# Nanobody recognition of a Glycomyces anti-anti-sigma factor

Target, an anti-anti-sigma factor from Glycomyces: MTAEPAVDTWPLRIEECECHAGGIAIFGEIDLNGHAQWEHALRLSIGITRETHVHLAGLRFIDVRGVAMLVNIADELSGGKRVVVHDAPPGLHRVMEVLWSDSGAAIEIEGRQ

Starting nanobody, numbered sequentially along the chain: QVQLQESGGGLVQPGGSLRLSCAASGSISSIDLVGWYRQAPGKQREPVAISSKRHDPLYAEPVKGRFTISRDNAQNKVYLQMNSLKPEDTAVYYCWLFNFRTGLLSWGQGTQVTVSS

The two are predicted to dock like this:
Amino acid sequence: MTAEPAVDTWPLRIEECECHAGGIAIFGEIDLNGHAQWEHALRLSIGITRETHVHLAGLRFIDVRGVAMLVNIADELSGGKRVVVHDAPPGLHRVMEVLWSDSGAAIEIEGRQ
Amino acid sequence: QVQLQESGGGLVQPGGSLRLSCAASGSISSIDLVGWYRQAPGKQREPVAISSKRHDPLYAEPVKGRFTISRDNAQNKVYLQMNSLKPEDTAVYYCWLFNFRTGLLSWGQGTQVTVSS
């Protein structure tokens, strides 16, 4: 007897966060197969409120293009709006500093020091 | 594939009201987020309102207290009640649906709202 896998089992899952209205929580990997889903979730979630919360505790991997999507979408913000990133993977902050040292002002990264 | 059709736009004087409707070709009961965006000539698209399953609706600051988003899952419709309209509200209004599980984003064709005396 084989159990059928859940129909919605994907390499990348996105959920609305429980803690902040309009916030999102990310599970899995952001790579070529997940870029569209990632971009859509960001563009729909970011910018309606002053702070948009993005929870990355479940994120196992994000490529450079995935980081670029986050930074570029956040750079389109105005009016003091920003993105608060929770539980960023260890390398995310460094990639942003190397590649977008001047443009990260609208993104606040919270997590381990 | 869900198709969306907006209606209810038109020309209205400042201070007036309009109710936009968005009819979906299929069930919206499983859709995580529904919302409205607007785009005025020469401006970037901006969010207006978001309705989710988990939280109270969210509204962009310029429309708080004047606009109300709602949805009717039984009739597969999304609504935007717009009161106290201002010339700044002039734009094409688009409804959208987003399914977090599949990543499917659906947009309507838009309906024009013009607020002018």

All structures and effects on binding were predicted by computer, and none was measured.

## Round 1

Predicted affinity fell sharply with p.Phe100Arg, p.Thr102Ser and p.Gly103Arg in the binder's CDR3 loop. Binder Phe100 had rested against target Ile14, Glu15 and Glu16, along a strand, while its backbone hydrogen-bonded to target Gln37. The variant could not be placed reliably. Losing the ring or crowding position 103 could each have contributed, and the starting design remained the incumbent.

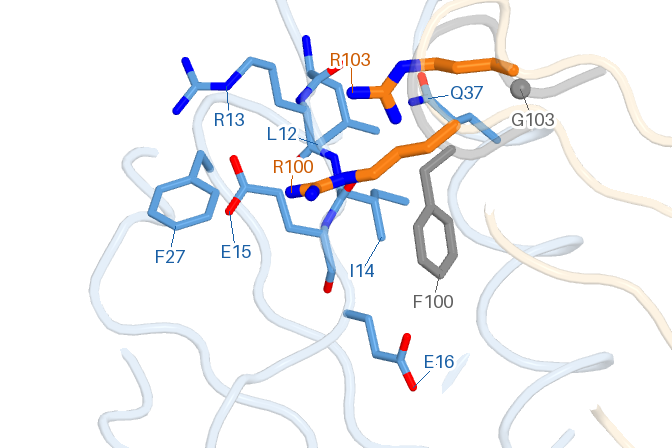
Replacements p.Phe100Arg and p.Gly103Arg overlaid on the incumbent's pose near target Ile14, Glu16 and Gln37, with old side chains gray, new ones orange and target residues blue. The close-ups each come from a single predicted structure, whose polar contacts are dashed; only those that persist from model to model count as bonds in the text.

## Round 2

Combining p.Ser52Arg in CDR2 with p.Arg101Tyr and p.Leu105Met in CDR3 caused a large fall in predicted affinity. Binder Ser52 had hydrogen-bonded to target Glu16, and binder Leu105 had lain against the target helix at His40 and Leu44. No dependable complex emerged. Arginine may have been too long for position 52 despite its complementary charge.

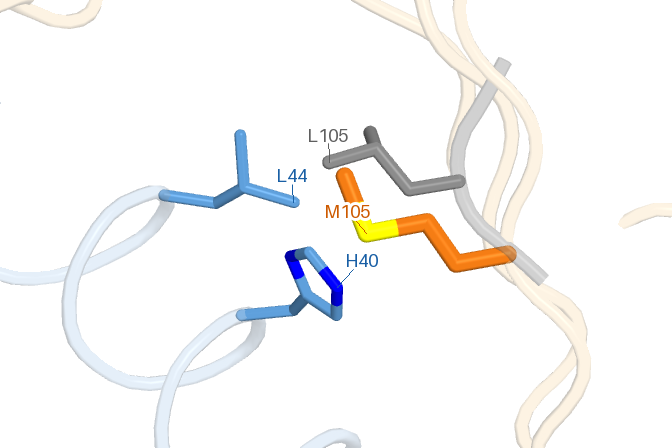
Replacement p.Leu105Met beside target His40 and Leu44.

## Round 3

With p.Phe100Leu, p.Arg101Lys and p.Leu105Gln in CDR3, predicted affinity fell steeply. The binding mode was unresolved. Binder Arg101 had only grazed the target, so the likelier causes were a smaller side chain against the target strand and a polar amide beside target Leu44.

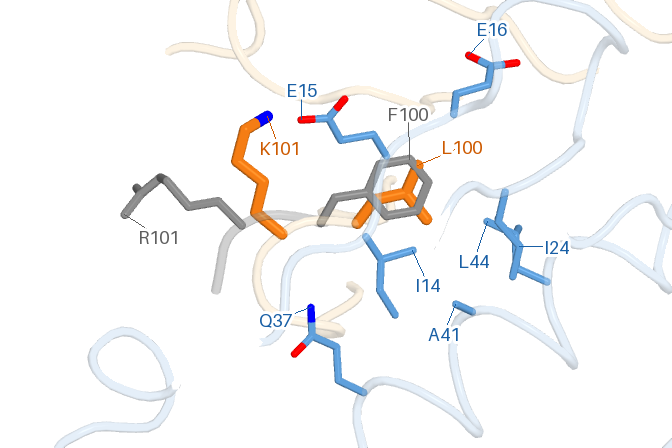
Replacements p.Phe100Leu and p.Arg101Lys with target Ile14, Glu16, Ile24 and Gln37.

## Round 4

The CDR2 replacements p.Ser52His, p.His55Arg and p.Tyr59Val lowered predicted affinity. Binder His55 had fitted against target Glu16, Glu18 and Ala21 and hydrogen-bonded to the backbone of target Cys17. Arginine may not have reproduced that compact fit, but the variant's placement was too uncertain to tell.

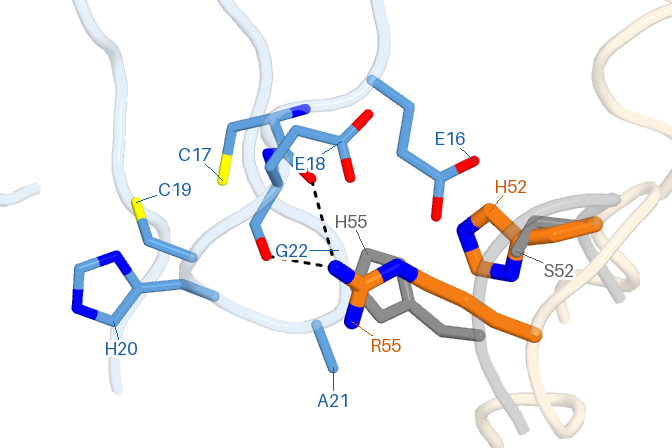
Replacements p.His55Arg and p.Ser52His along target residues Glu16 to Gly22.

## Round 5

Predicted affinity rose with p.Leu33Gln in CDR1, p.Leu58Val in CDR2 and p.Leu105Pro in CDR3, and this variant became the incumbent. Binder Gln33 made no lasting contact. Binder Val58 retained target Ala21 and Ile48 but lost Thr49, while binder Pro105 retained target His40 but lost Leu44.

Elsewhere, binder Phe98 reached target Ile14 and binder Thr102 reached target Trp10. Binder Arg54 now bonded to target Glu16 through its own backbone, and framework Tyr37 lost its hydrogen bond to target Arg43. Proline may have settled CDR3 into a better shape, although no single replacement could be credited.

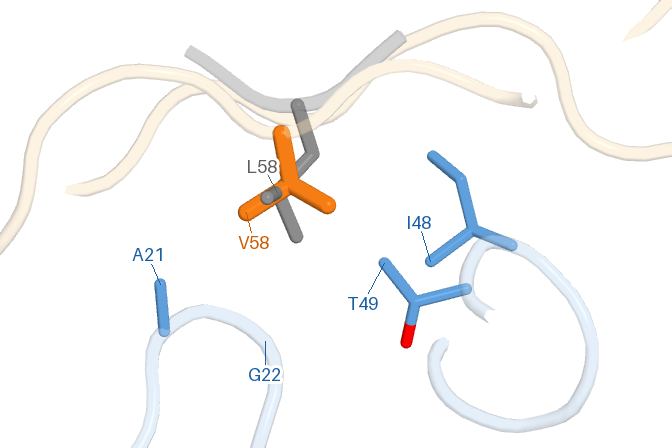
Replacement p.Leu58Val among target Ala21, Gly22, Ile48 and Thr49.

## Round 6

After p.Arg54Lys in CDR2 and p.Gly103Arg and p.Leu104Gly in CDR3, predicted affinity fell far below the incumbent's. Binder Lys54 preserved the salt bridge to target Glu18, and binder Arg103 hydrogen-bonded to the backbone of target Asn33. Binder Trp107 took over from Phe98 against target His40, and binder Thr102 left target Trp10. These shifts suggested a costly rearrangement of CDR3.

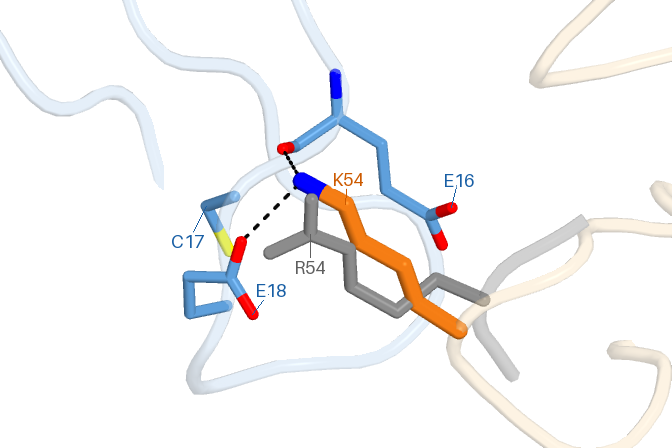
Replacement p.Arg54Lys beside target Glu16, Cys17 and Glu18.

## Round 7

On its own, p.Gly103Arg in CDR3 sent predicted affinity sharply down. The glycine had lightly brushed target Ile14, Gln37 and His40, and the arginine variant found no convincing orientation. Glycine's value probably lay in its small size or its backbone freedom, neither of which requires extensive contact.

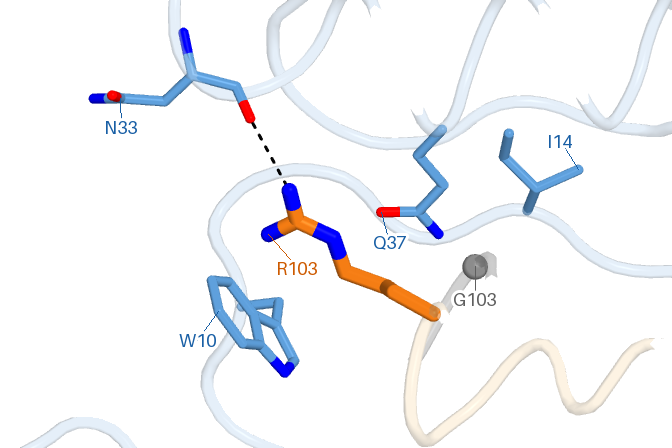
Replacement p.Gly103Arg with target Trp10, Ile14, Asn33 and Gln37.

## Round 8

A large fall in predicted affinity followed p.Ile50Val and p.Ser52Glu in CDR2 with p.Arg101Lys in CDR3. The new contacts could not be established. Valine shortened a side chain that had met target Ile48, and glutamate put a negative charge where serine had bonded to target Glu16. Poorer packing and charge repulsion were both plausible.

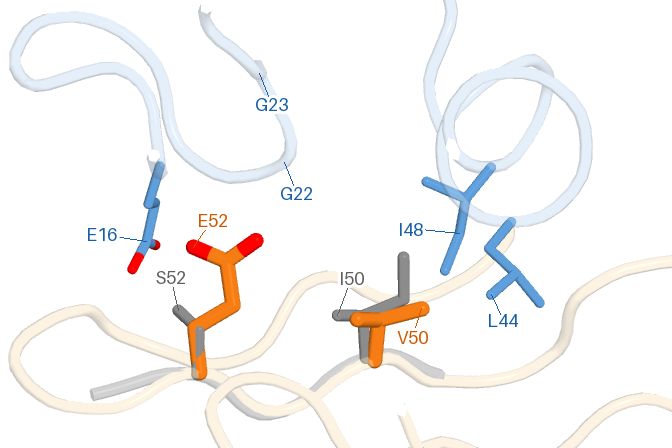
Replacements p.Ser52Glu and p.Ile50Val overlaid on the incumbent's pose near target Glu16, Gly22, Leu44 and Ile48.

## Round 9

The single CDR2 replacement p.Ser52Leu raised predicted affinity and was carried forward. Serine's hydrogen bond to target Glu16 gave way to leucine packing against target Glu16, Ala21 and Gly22, and binder Val58 regained target Thr49. Covering this patch with a nonpolar side chain was apparently worth more than a hydrogen bond for which water could compete.

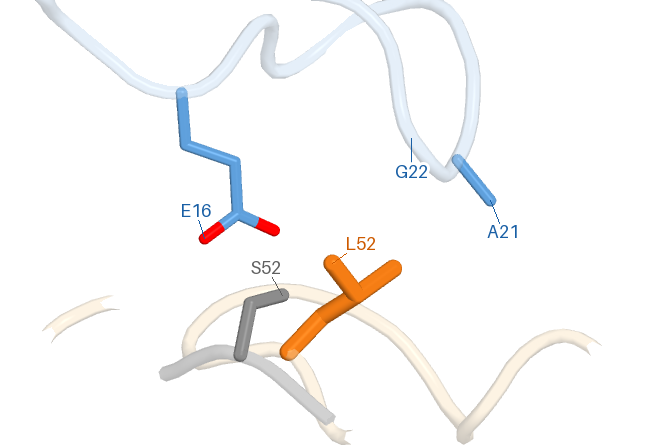
Replacement p.Ser52Leu beside target Glu16, Ala21 and Gly22.

## Round 10

Predicted affinity dropped steeply with p.Tyr59Phe in CDR2 and p.Phe100Trp and p.Gly103Tyr in CDR3. Binder Tyr59 had only skimmed target Ile48, which made the added bulk in CDR3 the stronger suspect. The large rings may not have fitted between the target's strand and helix, though no reliable structure was available to show this.

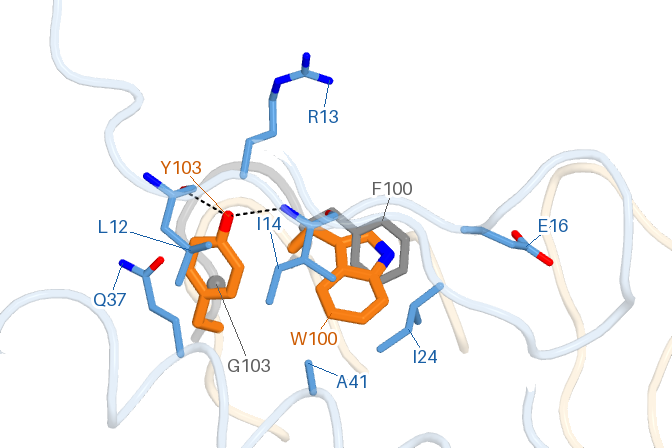
Replacements p.Phe100Trp and p.Gly103Tyr with target Ile14, Ile24, Gln37 and Ala41.

## Round 11

When p.Gly103Arg was made in the incumbent carrying Leu52, predicted affinity again fell sharply. The glycine had still lain close to target Ile14, Gln37 and His40, and arginine again left the binding mode undefined. Better packing in CDR2 evidently did not relieve the constraint on CDR3.

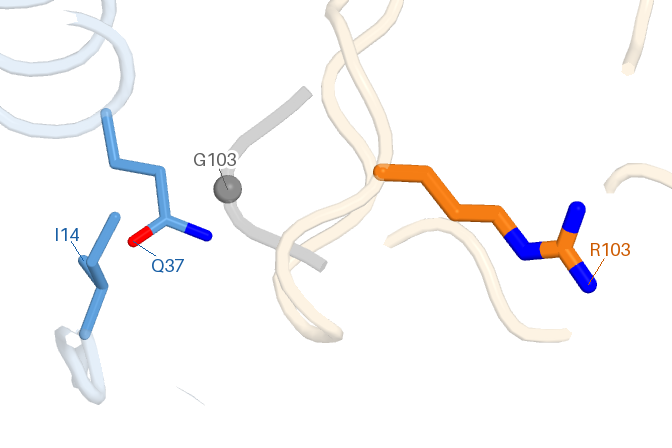
Replacement p.Gly103Arg overlaid on the incumbent's pose near target Ile14 and Gln37.

## Round 12

The CDR3 replacement p.Pro105Asn brought a large fall in predicted affinity. In this incumbent the proline had rested on both target His40 and Leu44, whereas the variant had no trustworthy placement. Asparagine is more polar and more flexible, so it may have sacrificed both nonpolar contact and loop shape.

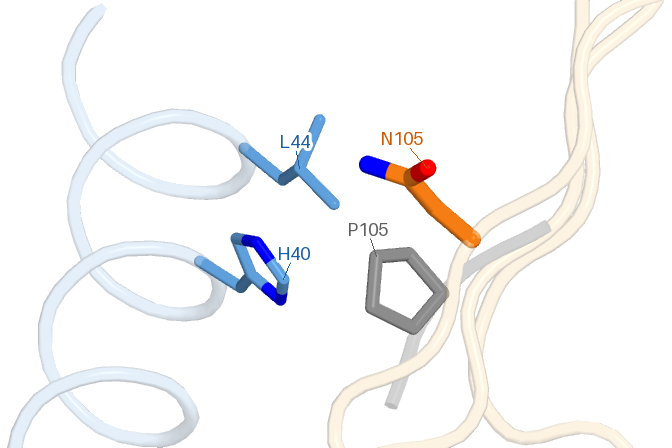
Replacement p.Pro105Asn beside target His40 and Leu44.

## Round 13

Together, p.Phe100Val, p.Thr102Gly and p.Gly103Ser in CDR3 greatly lowered predicted affinity. Binder Phe100 had covered the target strand, and binder Thr102 had touched target Trp10 while bonding through its backbone to target Gln37. The new geometry was uncertain. Valine's shorter reach or the relocation of a flexible glycine could have unsettled the loop.

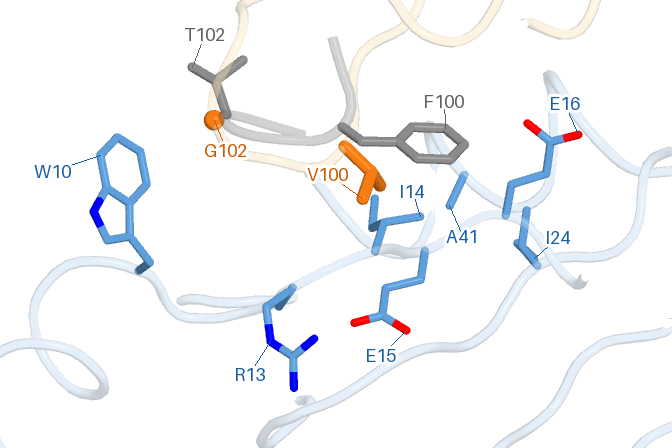
Replacements p.Phe100Val and p.Thr102Gly overlaid on the incumbent's pose near target Trp10, Ile14, Glu16 and Ile24.

## Round 14

With p.His55Tyr in CDR2, predicted affinity fell. Tyrosine hydrogen-bonded to the backbone of target Cys17, Glu18 and Cys19, where histidine had bonded only to the first. However, it no longer lay against target Glu16 and Glu18, and binder Val58 lost target Thr49. The added hydrogen bonds seemingly did not repay the lost packing.

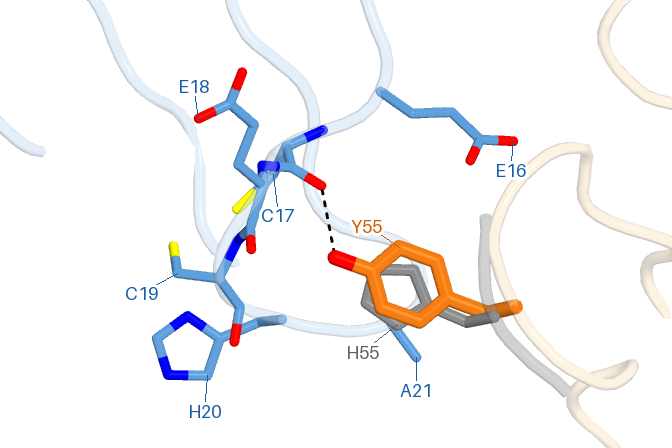
Replacement p.His55Tyr along target residues Glu16 to Ala21.

## Round 15

A rise in predicted affinity followed p.Arg54Lys and p.Asp56Asn in CDR2 with p.Thr102Ser in CDR3, giving a new incumbent. Binder Lys54 kept the salt bridge to target Glu18 and added a hydrogen bond to the backbone of target Glu16. Binder Asn56 just reached target Ala21, while binder Ser102 gave up threonine's contacts.

Nearby, binder Phe100 gained target Ile24, although binder Phe98 lost target Ile14. The backbones of binder Phe100 and Gly103 formed hydrogen bonds to target Gln37 and His40, respectively. Both loops may have seated better, but the individual contributions could not be separated.

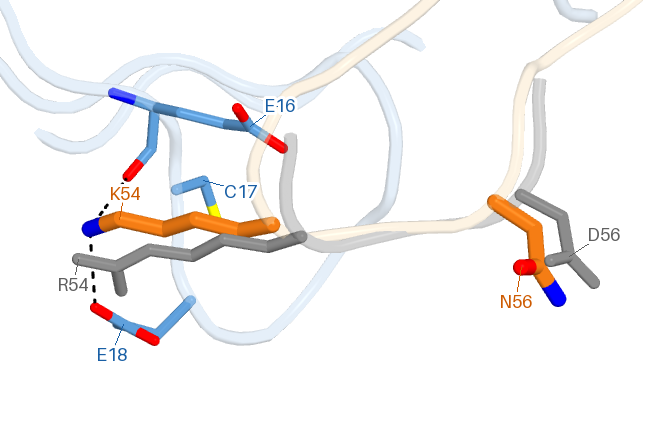
Replacements p.Arg54Lys and p.Asp56Asn with target Glu16, Cys17 and Glu18.

## Round 16

Predicted affinity fell with p.Asp32Asn in CDR1. Both side chains made only glancing contact with target Glu16, so direct interactions did not explain the result. The effect may have been indirect, since binder Leu52, Lys54 and His55 each lost an interaction with that glutamate, even as binder Phe98 regained target Ile14.

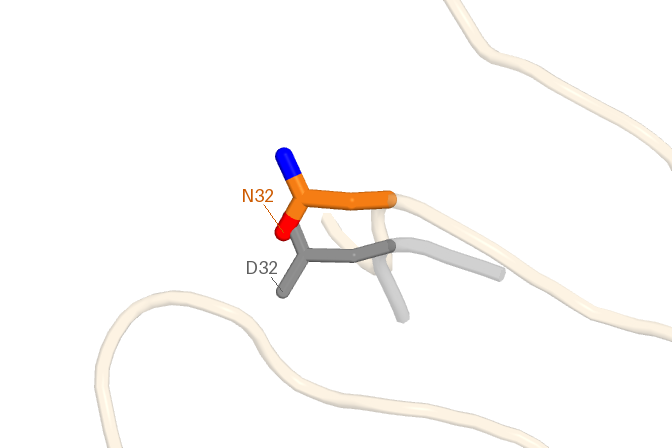
Replacement p.Asp32Asn, with no target residue near enough to be drawn.

## Round 17

Spread over the three CDRs, p.Asp32Asn, p.Asn56Glu and p.Gly103Arg drove predicted affinity far down. Binder Arg103 leaned on target Trp10 but lost glycine's backbone hydrogen bond to target His40. Binder Glu56 made no stable contact, binder Leu52 left target Gly22, and binder His55 lost bonds to target Glu16 and Glu18. Its earlier effects in isolation made the arginine the likeliest main cause.

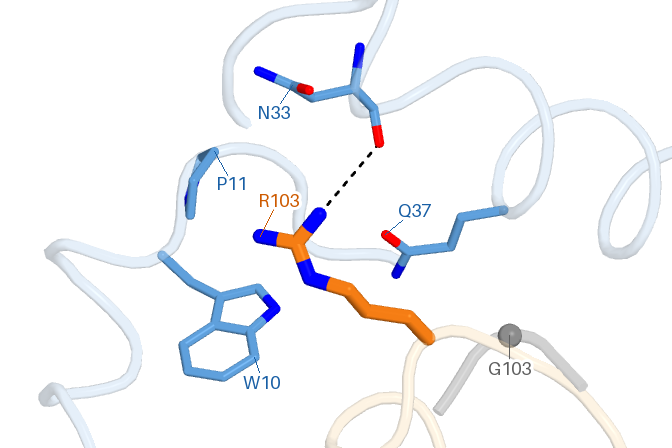
Replacement p.Gly103Arg with target Trp10, Pro11, Asn33 and Gln37.

## Round 18

The combination of p.Lys53Gly in CDR2 with p.Phe100Leu and p.Leu104Thr in CDR3 produced a steep fall in predicted affinity. Binder Lys53 had bonded through its backbone to target Glu16, and binder Leu104 had been peripheral. No credible complex resulted. Glycine may have loosened CDR2, and leucine may have underfilled the phenylalanine's site against target Ile14 and Ile24.

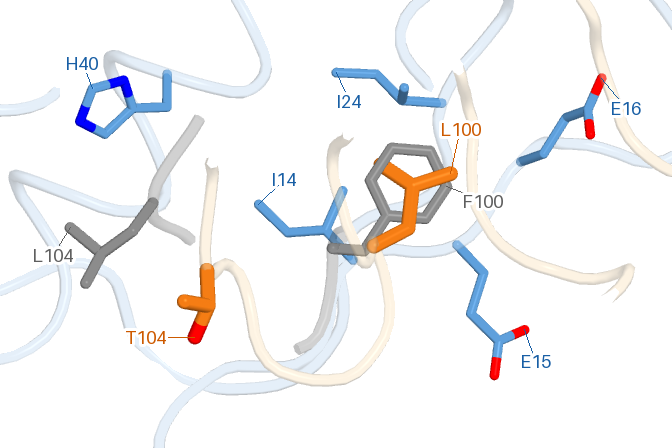
Replacements p.Phe100Leu and p.Leu104Thr with target Ile14, Glu16, Ile24 and His40.

## The final design

The best design came from round 15, and its predicted affinity was far above that of the start. It carried p.Leu33Gln, p.Ser52Leu, p.Arg54Lys, p.Asp56Asn, p.Leu58Val, p.Thr102Ser and p.Leu105Pro.

Final nanobody: QVQLQESGGGLVQPGGSLRLSCAASGSISSIDQVGWYRQAPGKQREPVAISLKKHNPVYAEPVKGRFTISRDNAQNKVYLQMNSLKPEDTAVYYCWLFNFRSGLPSWGQGTQVTVSS

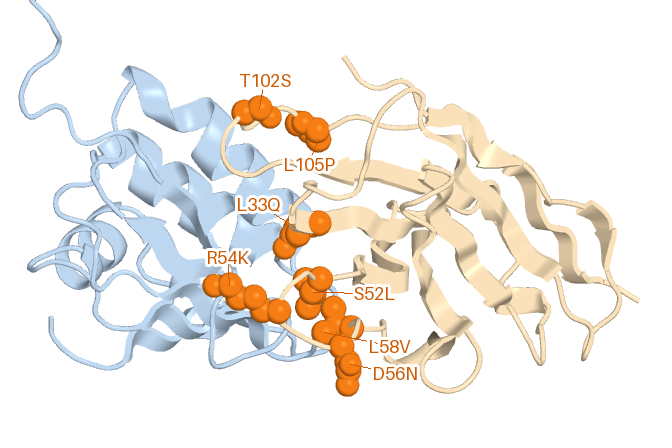
The whole final complex, with the target pale blue, the binder pale orange and side chains differing from the start as orange spheres.

## What the target wanted from a binder

Along the target's strand and loop from Glu16 to Gly22, the predictions favored a closely fitted CDR2. This meant nonpolar leucine at binder position 52, histidine over tyrosine at 55, and backbone hydrogen bonds from positions 53 to 55 to target Glu16. Either lysine or arginine at binder position 54 supplied the salt bridge to target Glu18.

Elsewhere, the favored designs used aromatic and aliphatic side chains. Binder Pro47, Ile50 and Val58 surrounded target Ile48, and binder Trp96, Phe98 and Pro105 covered the helix around target Leu44, though positions 47, 96 and 98 were never varied. Binder Phe100 lay against target Ile14 and Ile24, while binder Gly103 bonded through its backbone to target His40.

The predictions argued most directly against binder Arg103 and Asn105, and less strongly against binder Tyr55 and Asn32. Every variant that replaced binder Phe100 or put a charged side chain at position 52 also fared much worse, although always alongside other replacements. At binder positions 52 and 55, close packing appeared to matter more for predicted affinity than extra hydrogen bonding.